Substitutions in a minibinder against bacterial cytidine deaminase

The starting design is a 64-residue minibinder with three helices. It sits against a bacterial cytidine deaminase using its first helix, the following loop and the end of its third helix. All structures and binding outcomes here are computer predictions, not measurements.

Target: MGTQPEIPSRWIDQAVQAALAARAQAYAPYSRFLVGAALLDENGQVAVGCNLENASYSLTLCAERGAVQQAWFTLQKPWRLLVVASEGGVTPCGACRQVLAEFAPRLPVLLVDSEQPDARVWTSVDQLLPARFELSRQASSPQSPSGDSSSNVTDGSIEP

Starting design: SHLTEAAEEVVREALRSLRRNGLGQGPEDLDYVVEAVREISREKGVSDEDRQQAINQVMRMFLQ

The two are predicted to dock like this:
């Protein structure tokens, strides 16, 4: 909250449009519930995902995880915003909340109703999953750069 | 799939309900979806056969 720079409204609008466009490409024959996601980085670049359902439904890839996968290769850290677009502007599923918390536990999340895209609801990963599952890390693992002064208090994630 | 149209709609709505309630890819999913199928079937007034077909389908999808 304190010194974090504002995200330009143009970048937010672009991420919303990217999430909506990704939603339109979803593969959801079983639920017909289309979800798109867009992750925005500190340079205004966007990575996207959409849900890819599977007949073995537990193998379904959520839009949010697809966006994380693309972001791993294409975006700069830190990630600034996740947009999730769906009918009704629904929240990420439980598995996606845990995945997002691994990498960006305080990431702002914007929920967009695809039927009313100007009606936007703000939340965040830590609001969606306040008690995430964690494993203790051993001291020998590399961590944040040495210049990072105590900003890691609750962030156990590994940033790309 | 060889589901009736009514059973297919029940399955679809149960899967949508799963996501709307913030669930997905967790150990409680099957129990939730089976109960959602029962509730949706009751609300729509589908036949017992259509309800059972919907239950069987979600069992296959979640237990493979």
């Amino acid at each position: 909250m304190g010194t974090q720079p504002e995200i330009p409204s143009r970048w937010i609008d672009q991420a919303v449009q990217a999430a909506l466009a990704a939603r339109a490409q979803a593969y959801a024959p079983y639920s017909r519930f289309l979800v798109g996601a867009a992750l925005l980085d500190e340079n205004g670049q966007v990575a996207v995902g959409c849900n890819l359902e599977n007949a073995s439904y537990s193998l379904t890839l959520c839009a949010e995880r697809g966006a994380v996968q693309q972001a791993w290769f294409t975006l700069q850290k830190p990630w600034r915003l996740l947009v999730v677009a769906s009918e009704g502007g629904v929240t990420p599923c439980g598995a996606c909340r845990q995945v997002l918390a691994e990498f960006a536990p305080r990431l702002p999340v914007l929920l967009v109703d695809s039927e009313q895209p100007d009606a936007r609801v703000w939340t965040s990963v830590d609001q969606l999953l306040p008690a995430r599952f964690e494993l203790s890390r051993q001291a020998s693992s590399p961590q944040s750069p040495s210049g990072d002064s105590s900003s890691n208090v609750t962030d156990g994630s590994i940033e790309p | 799939s060889h589901l009736t149209e009514a059973a297919e709609e029940v399955v679809r709505e149960a899967l949508r309900s799963l996501r709307r309630n913030g669930l997905g890819q967790g150990p409680e999913d099957l129990d939730y979806v089976v109960e959602a199928v029962r509730e949706i079937s009751r609300e729509k007034g589908v036949s017992d056969e259509d309800r059972q077909q919907a239950i069987n389908q979600v069992m296959r999808m979640f237990l493979q």

On the binder's first helix, Arg12, Leu15, Arg16 and Arg19 lie along the target loop spanning Tyr30 to Val35. The binder's Gly22 and Gln25 reach target Gly94 and Arg65, respectively, while its Met61 and Phe62 rest against target Tyr57. Each trial is compared with the parent sequence, the best design so far, which changes only when a trial improves on it.

1. What happens with L15M and R19K in the first helix, plus Q25F in the loop? Prediction: binding is reduced. The variant cannot be placed reliably. It alters Leu15's contact with target Tyr30 and Tyr57, Arg19's salt bridge to target Glu64 and Gln25's hydrogen bond to target Arg65 all at once, so blame cannot be assigned.

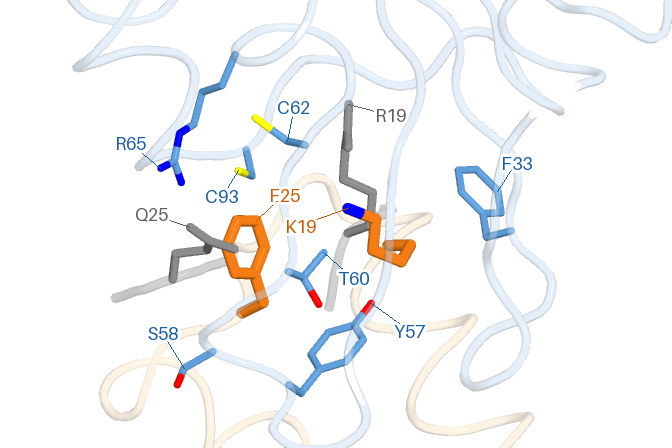
Q25F and R19K near target Phe33, Tyr57 and Arg65, with old side chains gray, new ones orange and target residues blue. The close-ups each come from a single predicted structure, whose polar contacts are dashed; the description keeps to bonds found in a majority of the models.

2. How does the loop take G22P? Prediction: the effect is negative, and the pose is uncertain. Gly22 makes a backbone hydrogen bond with target Gly94. Proline lacks an amide hydrogen and restricts the backbone, either of which could disturb that arrangement.

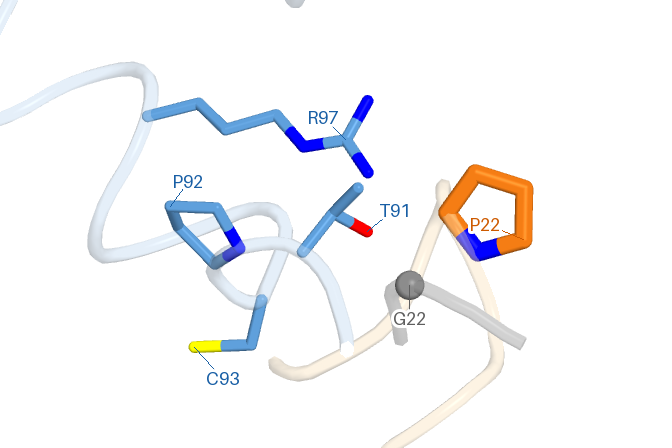
G22P, laid onto the parent's pose, near target Thr91, Pro92 and Cys93.

3. What about R16F, L23A and M61A, spread over the first helix, loop and third helix? Prediction: a loss, with no dependable pose. Phenylalanine cannot reproduce Arg16's salt bridge to target Glu87, and alanine lacks Met61's reach across target Tyr30 and Tyr57. Leu23 only grazes target Cys93, but the individual costs are unknown.

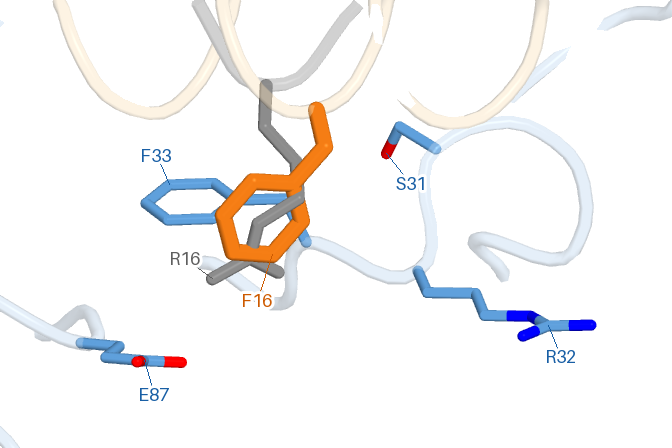
R16F beside target Ser31, Arg32, Phe33 and Glu87.

4. What does R19K do alone? Prediction: binding is essentially unchanged. Lys19 still touches target Phe33 but gives up arginine's links to target Val35, Glu64, Val90 and Thr91. New contacts may compensate, including a salt bridge from binder Arg20 to target Glu87. The parent sequence stays.

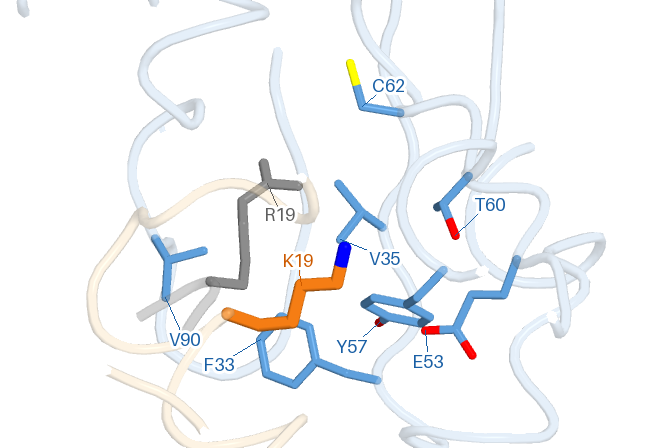
R19K among target Phe33, Val35, Glu53 and Val90.

5. Suppose R19Y and G22S come together with V37A in the second helix? Prediction: a large gain. Tyr19 trades the Glu64 salt bridge for hydrogen bonds to target Asn51 and Glu53, while lying against target Ser31, Phe33 and Val35. A ring with a polar tip seems suited to this mixed surface. Ser22 hydrogen-bonds to target Thr91, and position 37 has no steady target contact before or after. The credit cannot be divided here, and all three substitutions enter the parent sequence.

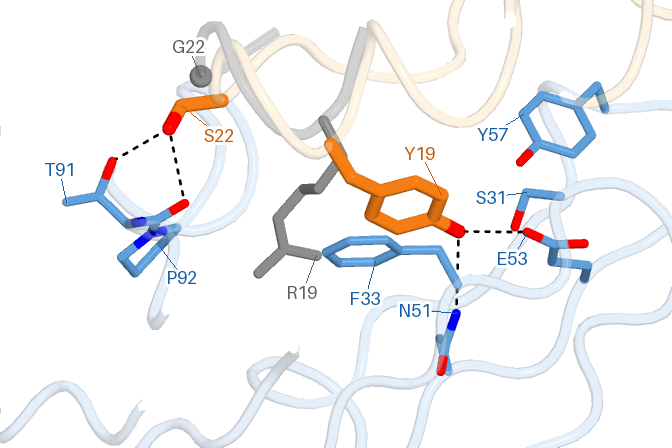
R19Y and G22S with target Phe33, Asn51, Glu53 and Thr91.

6. How does the loop substitution Q25F fare on this background? Prediction: binding is improved. In the parent, Gln25 now leans on target Tyr57 and shares a backbone hydrogen bond with target Ser58. Phe25 keeps both and also covers target Thr60, probably burying more nonpolar surface. Q25F is carried forward.

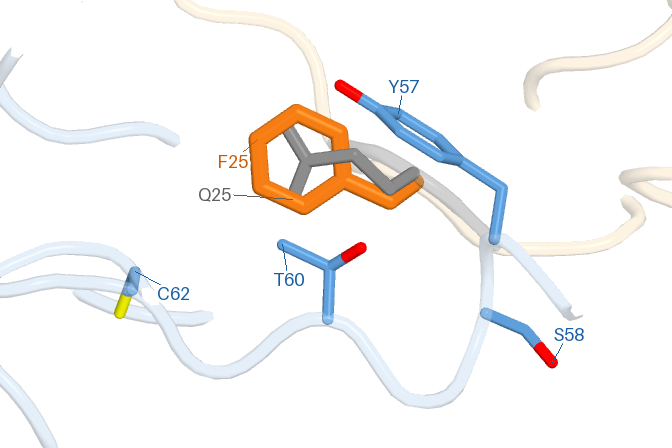
Q25F beside target Tyr57, Ser58 and Thr60.

7. What if F62Y adds a hydroxyl in the third helix? Prediction: the effect is negative. Either ring meets target Tyr57, but binder Phe25 loses its backbone bond to target Ser58. The hydroxyl may unsettle the packing nearby.

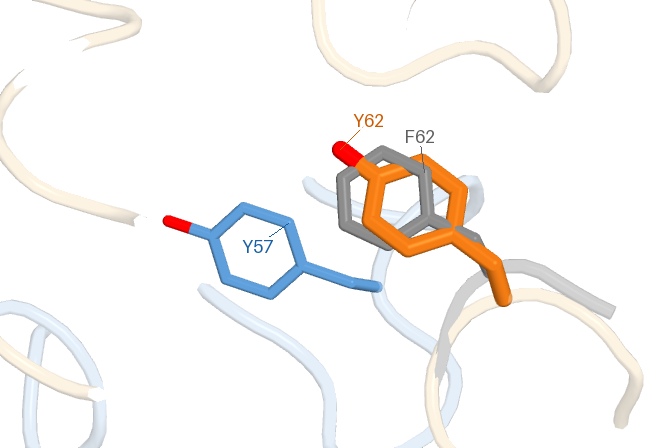
F62Y next to target Tyr57.

8. What follows when R16Q removes a charge from the first helix? Prediction: no appreciable change. Gln16 stays against target Ser31 and Phe33 and keeps a hydrogen bond to the Ser31 backbone. Binder Arg20 takes over the salt bridge to target Glu87, which may cover the difference. Arg16 remains in the parent sequence.

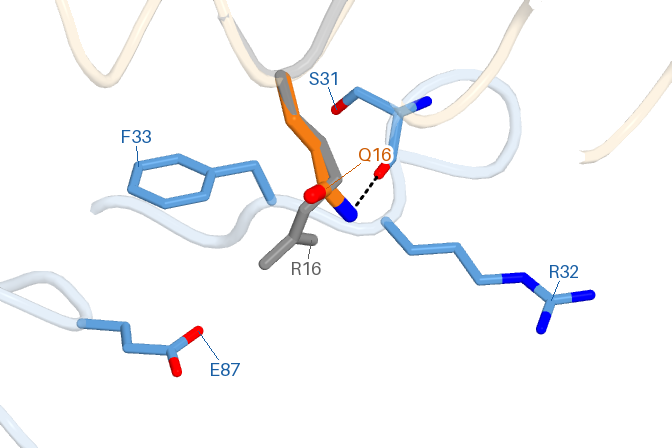
R16Q with target Ser31, Arg32, Phe33 and Glu87.

9. What does trimming a ring away with F62A do? Prediction: a large loss. Ala62 has no steady contact with target Tyr57. Binder Phe25 and Gln64 pick up contacts with target Ser58 and Ser56, respectively, but these apparently cannot replace the ring.

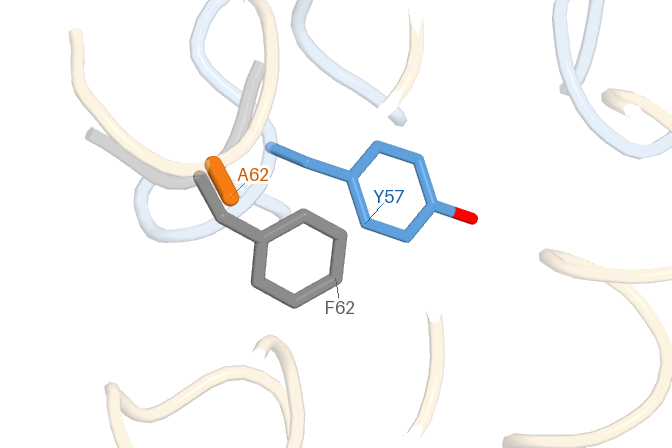
F62A near target Tyr57.

10. And Y19S, exchanging one hydroxyl side chain for another? Prediction: binding is sharply reduced, and the binder's placement becomes unreliable. In the parent, Tyr19 hydrogen-bonds to target Tyr57 as well as Asn51 and Glu53. Serine is probably too short to reach them all, and has no ring to set against target Phe33.

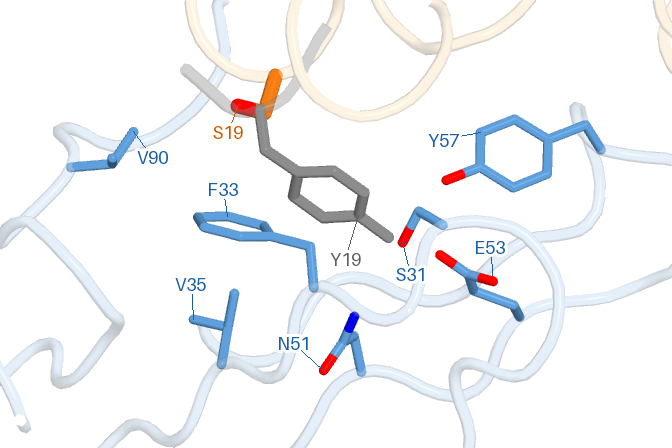
Y19S among target Phe33, Asn51, Glu53 and Tyr57.

11. What happens when R16Q is joined by S22I and M61N? Prediction: the effect is strongly negative. No trustworthy pose emerges. R16Q alone is neutral, so suspicion falls on the other substitutions or the combination. Ile22 has no hydroxyl for target Thr91, and Asn61 offers a polar group where methionine lies against target Tyr30 and Tyr57.

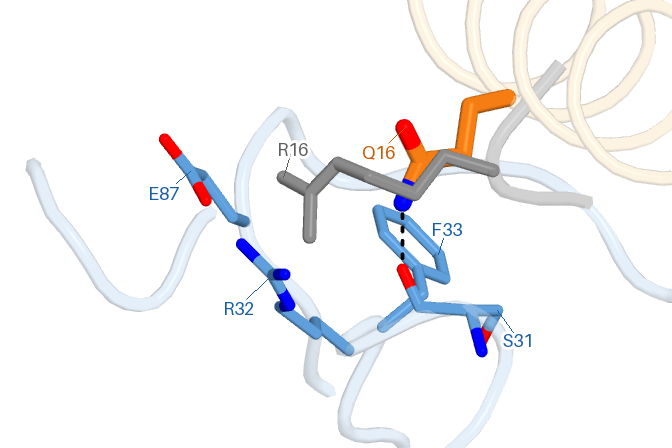
R16Q near target Ser31, Phe33 and Glu87.

12. How does the first helix respond to L15F? Prediction: a large loss. Phe15 touches the same target residues as leucine, namely Tyr30, Ser31 and Tyr57, and binder Met61 even gains contact with target Ala55. The contacts do not explain the result, though the rigid ring may fit less comfortably.

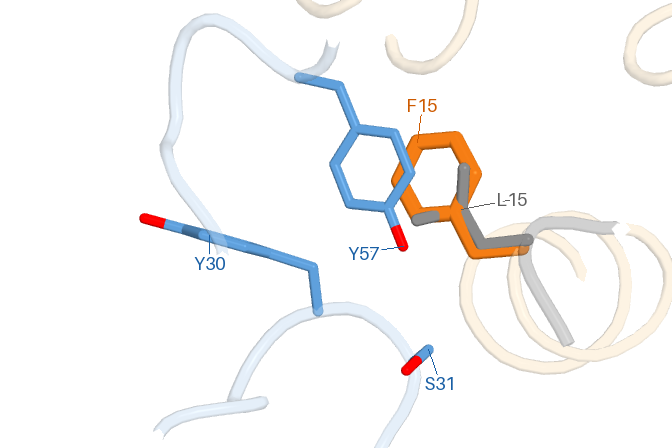
L15F against target Tyr30, Ser31 and Tyr57.

13. What comes of S22Y in the loop? Prediction: binding is reduced. Tyr22 rests on target Thr91 and makes a backbone bond with target Gly94, but serine's hydrogen bonds to Thr91 disappear. Binder Tyr19 also loses contact with target Ser31. A short polar side chain appears to fit better.

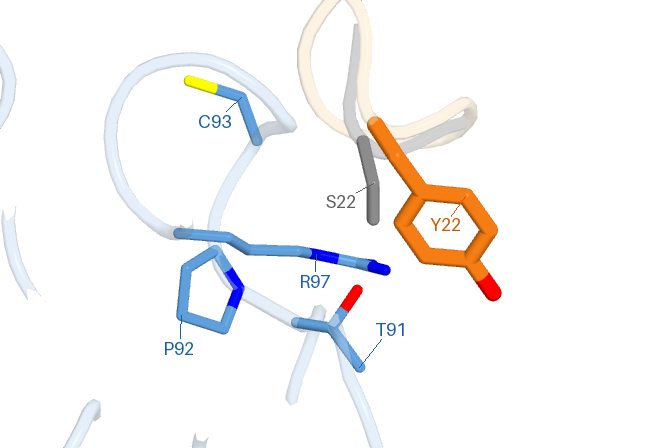
S22Y beside target Thr91, Pro92 and Cys93.

14. How do L15R, Y19I and F62W act together? Prediction: a heavy loss, with the pose left in doubt. Arg15 brings charge toward target Tyr30 and Tyr57, Ile19 cannot make tyrosine's side-chain hydrogen bonds, and Trp62 adds bulk by target Tyr57. Any of these could contribute.

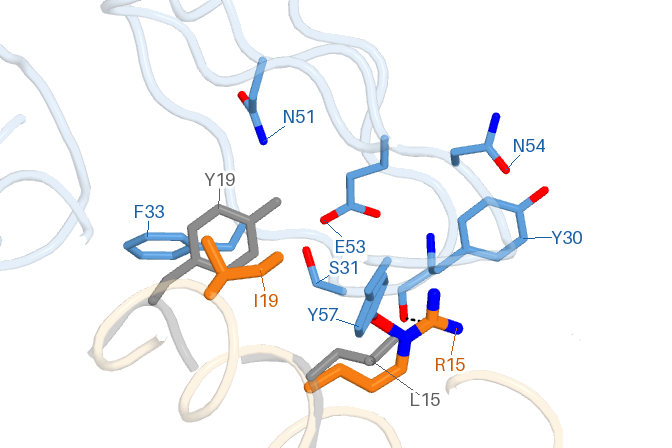
Y19I and L15R with target Tyr30, Phe33, Glu53 and Tyr57.

15. What about R12Q, R16Y and L18Q, all in the first helix? Prediction: the effect is strongly negative. The binder shifts, none of the new residues holds a steady target contact, and its Tyr19 loses the hydrogen bond to target Tyr57. Leu18 only brushes the target in the parent, but both arginines grip the target loop around Ser31 and Arg32. Relieving the like-charge pairing of binder Arg12 with target Arg32 evidently does not offset the combined changes.

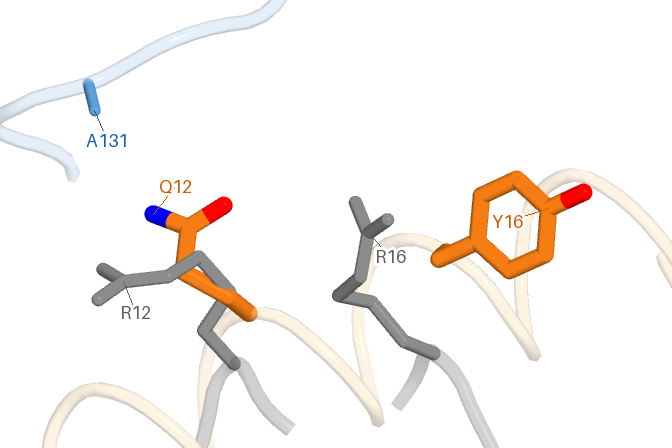
R16Y and R12Q, with the parent laid onto the variant's pose and target Ala131 drawn.

16. What does the branched side chain of F62I bring? Prediction: a loss. Ile62 still meets target Tyr57, but the binder's loop changes partners. Its Ser22 leaves target Thr91 for a backbone bond with Gly94, and its Leu23 bonds to target Ala95. Nonpolar character alone seems insufficient at position 62.

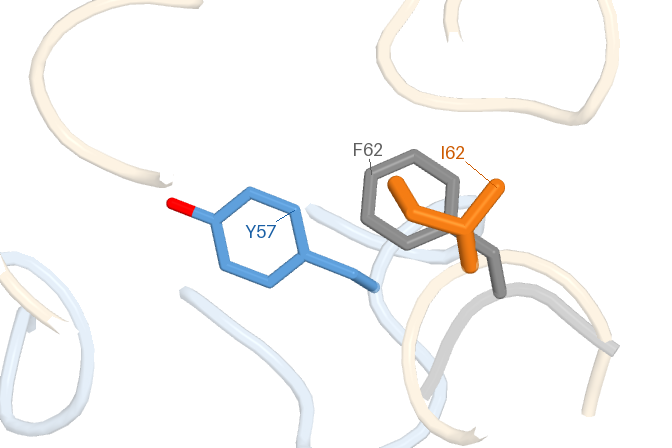
F62I next to target Tyr57.

17. What happens if Y19R restores the starting residue? Prediction: binding is greatly reduced. Arg19 regains the salt bridge to target Glu64 and lies against target Phe33, Val35, Val90 and Pro92. However, tyrosine's bonds to target Asn51, Glu53 and Tyr57 are gone, as are the binder loop's bonds to the backbones of target Thr91 and Ser58. This isolates Tyr19 as an important contributor in the parent sequence.

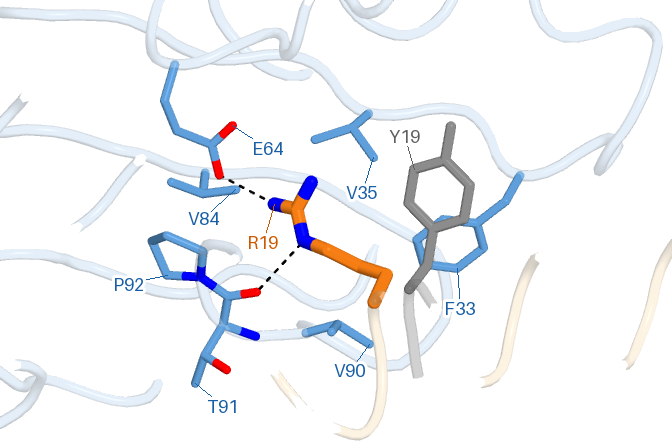
Y19R among target Phe33, Val35, Glu64 and Val90.

18. How do the smaller residues of R16S, Y19N and F25L fare? Prediction: a large loss. Ser16 only skims target Ser31 and Phe33. Asn19 hydrogen-bonds to target Ser31 and Tyr57 but misses Asn51 and Glu53, while Leu25 moves from target Tyr57 and Thr60 to Ser58 and Ala95. Binder Arg20 again bridges to target Glu87, apparently too little to make up for the combination.

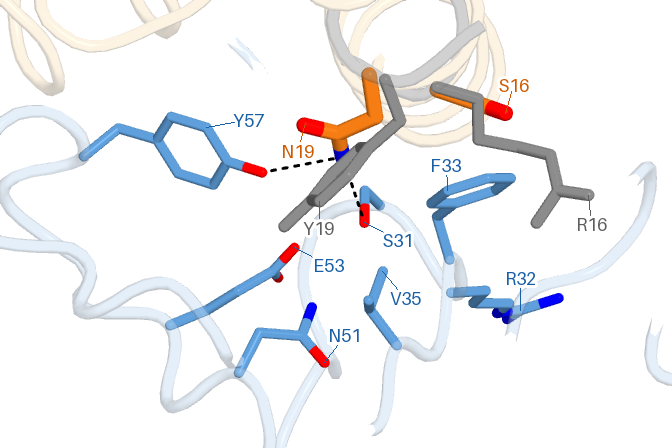
Y19N and R16S with target Ser31, Phe33, Asn51 and Tyr57.

19. What does a polar residue do in the loop, with F25N? Prediction: the effect is strongly negative. Asn25 hydrogen-bonds to target Arg65 and the backbones of target Ser58 and Thr60, but the ring's packing against Tyr57 and Thr60 is lost. Hydrogen bonds that water could equally supply are probably a poor exchange for that buried surface.

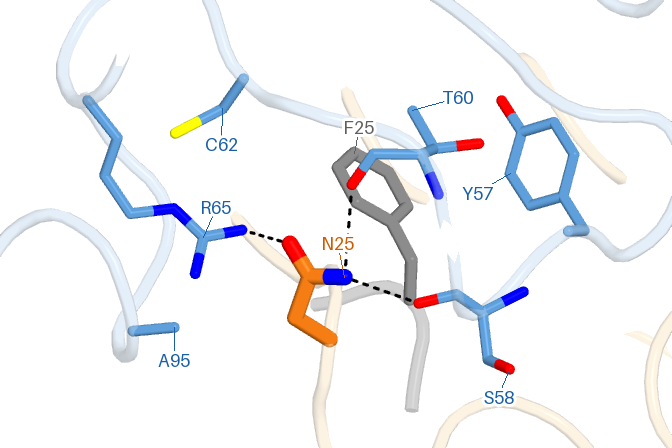
F25N near target Tyr57, Ser58, Thr60 and Arg65.

The best design overall comes from trial 6 and carries R19Y, G22S, Q25F and V37A. Its predicted binding is greatly improved over the start, and its interface is modelled with confidence.

Final design: SHLTEAAEEVVREALRSLYRNSLGFGPEDLDYVVEAAREISREKGVSDEDRQQAINQVMRMFLQ

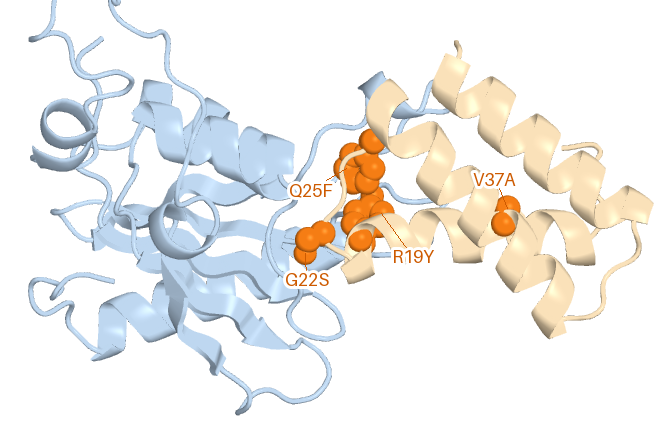
The final complex, with the target pale blue, the binder pale orange and side chains that differ from the start as orange spheres.

What does this target want from a binder? The predictions favor tyrosine at binder position 19, with its ring against target Phe33 and Val35 and its hydroxyl reaching Asn51, Glu53 and Tyr57. They also favor nonpolar cover around target Tyr57, supplied by binder Leu15, Phe25, Met61 and Phe62, although Met61 is never varied alone. Position 22 appears to suit a small hydrogen-bonding residue facing target Thr91. Position 16 accepts arginine or glutamine along the target's Ser31 loop, with binder Arg20 able to take over the bridge to target Glu87.

The predictions argue against serine or arginine in place of Tyr19, phenylalanine at 15, proline or tyrosine at 22, asparagine at 25, and tyrosine, isoleucine or alanine at 62. Across these positions, a side chain's shape and reach appear to matter more than simply adding contacts.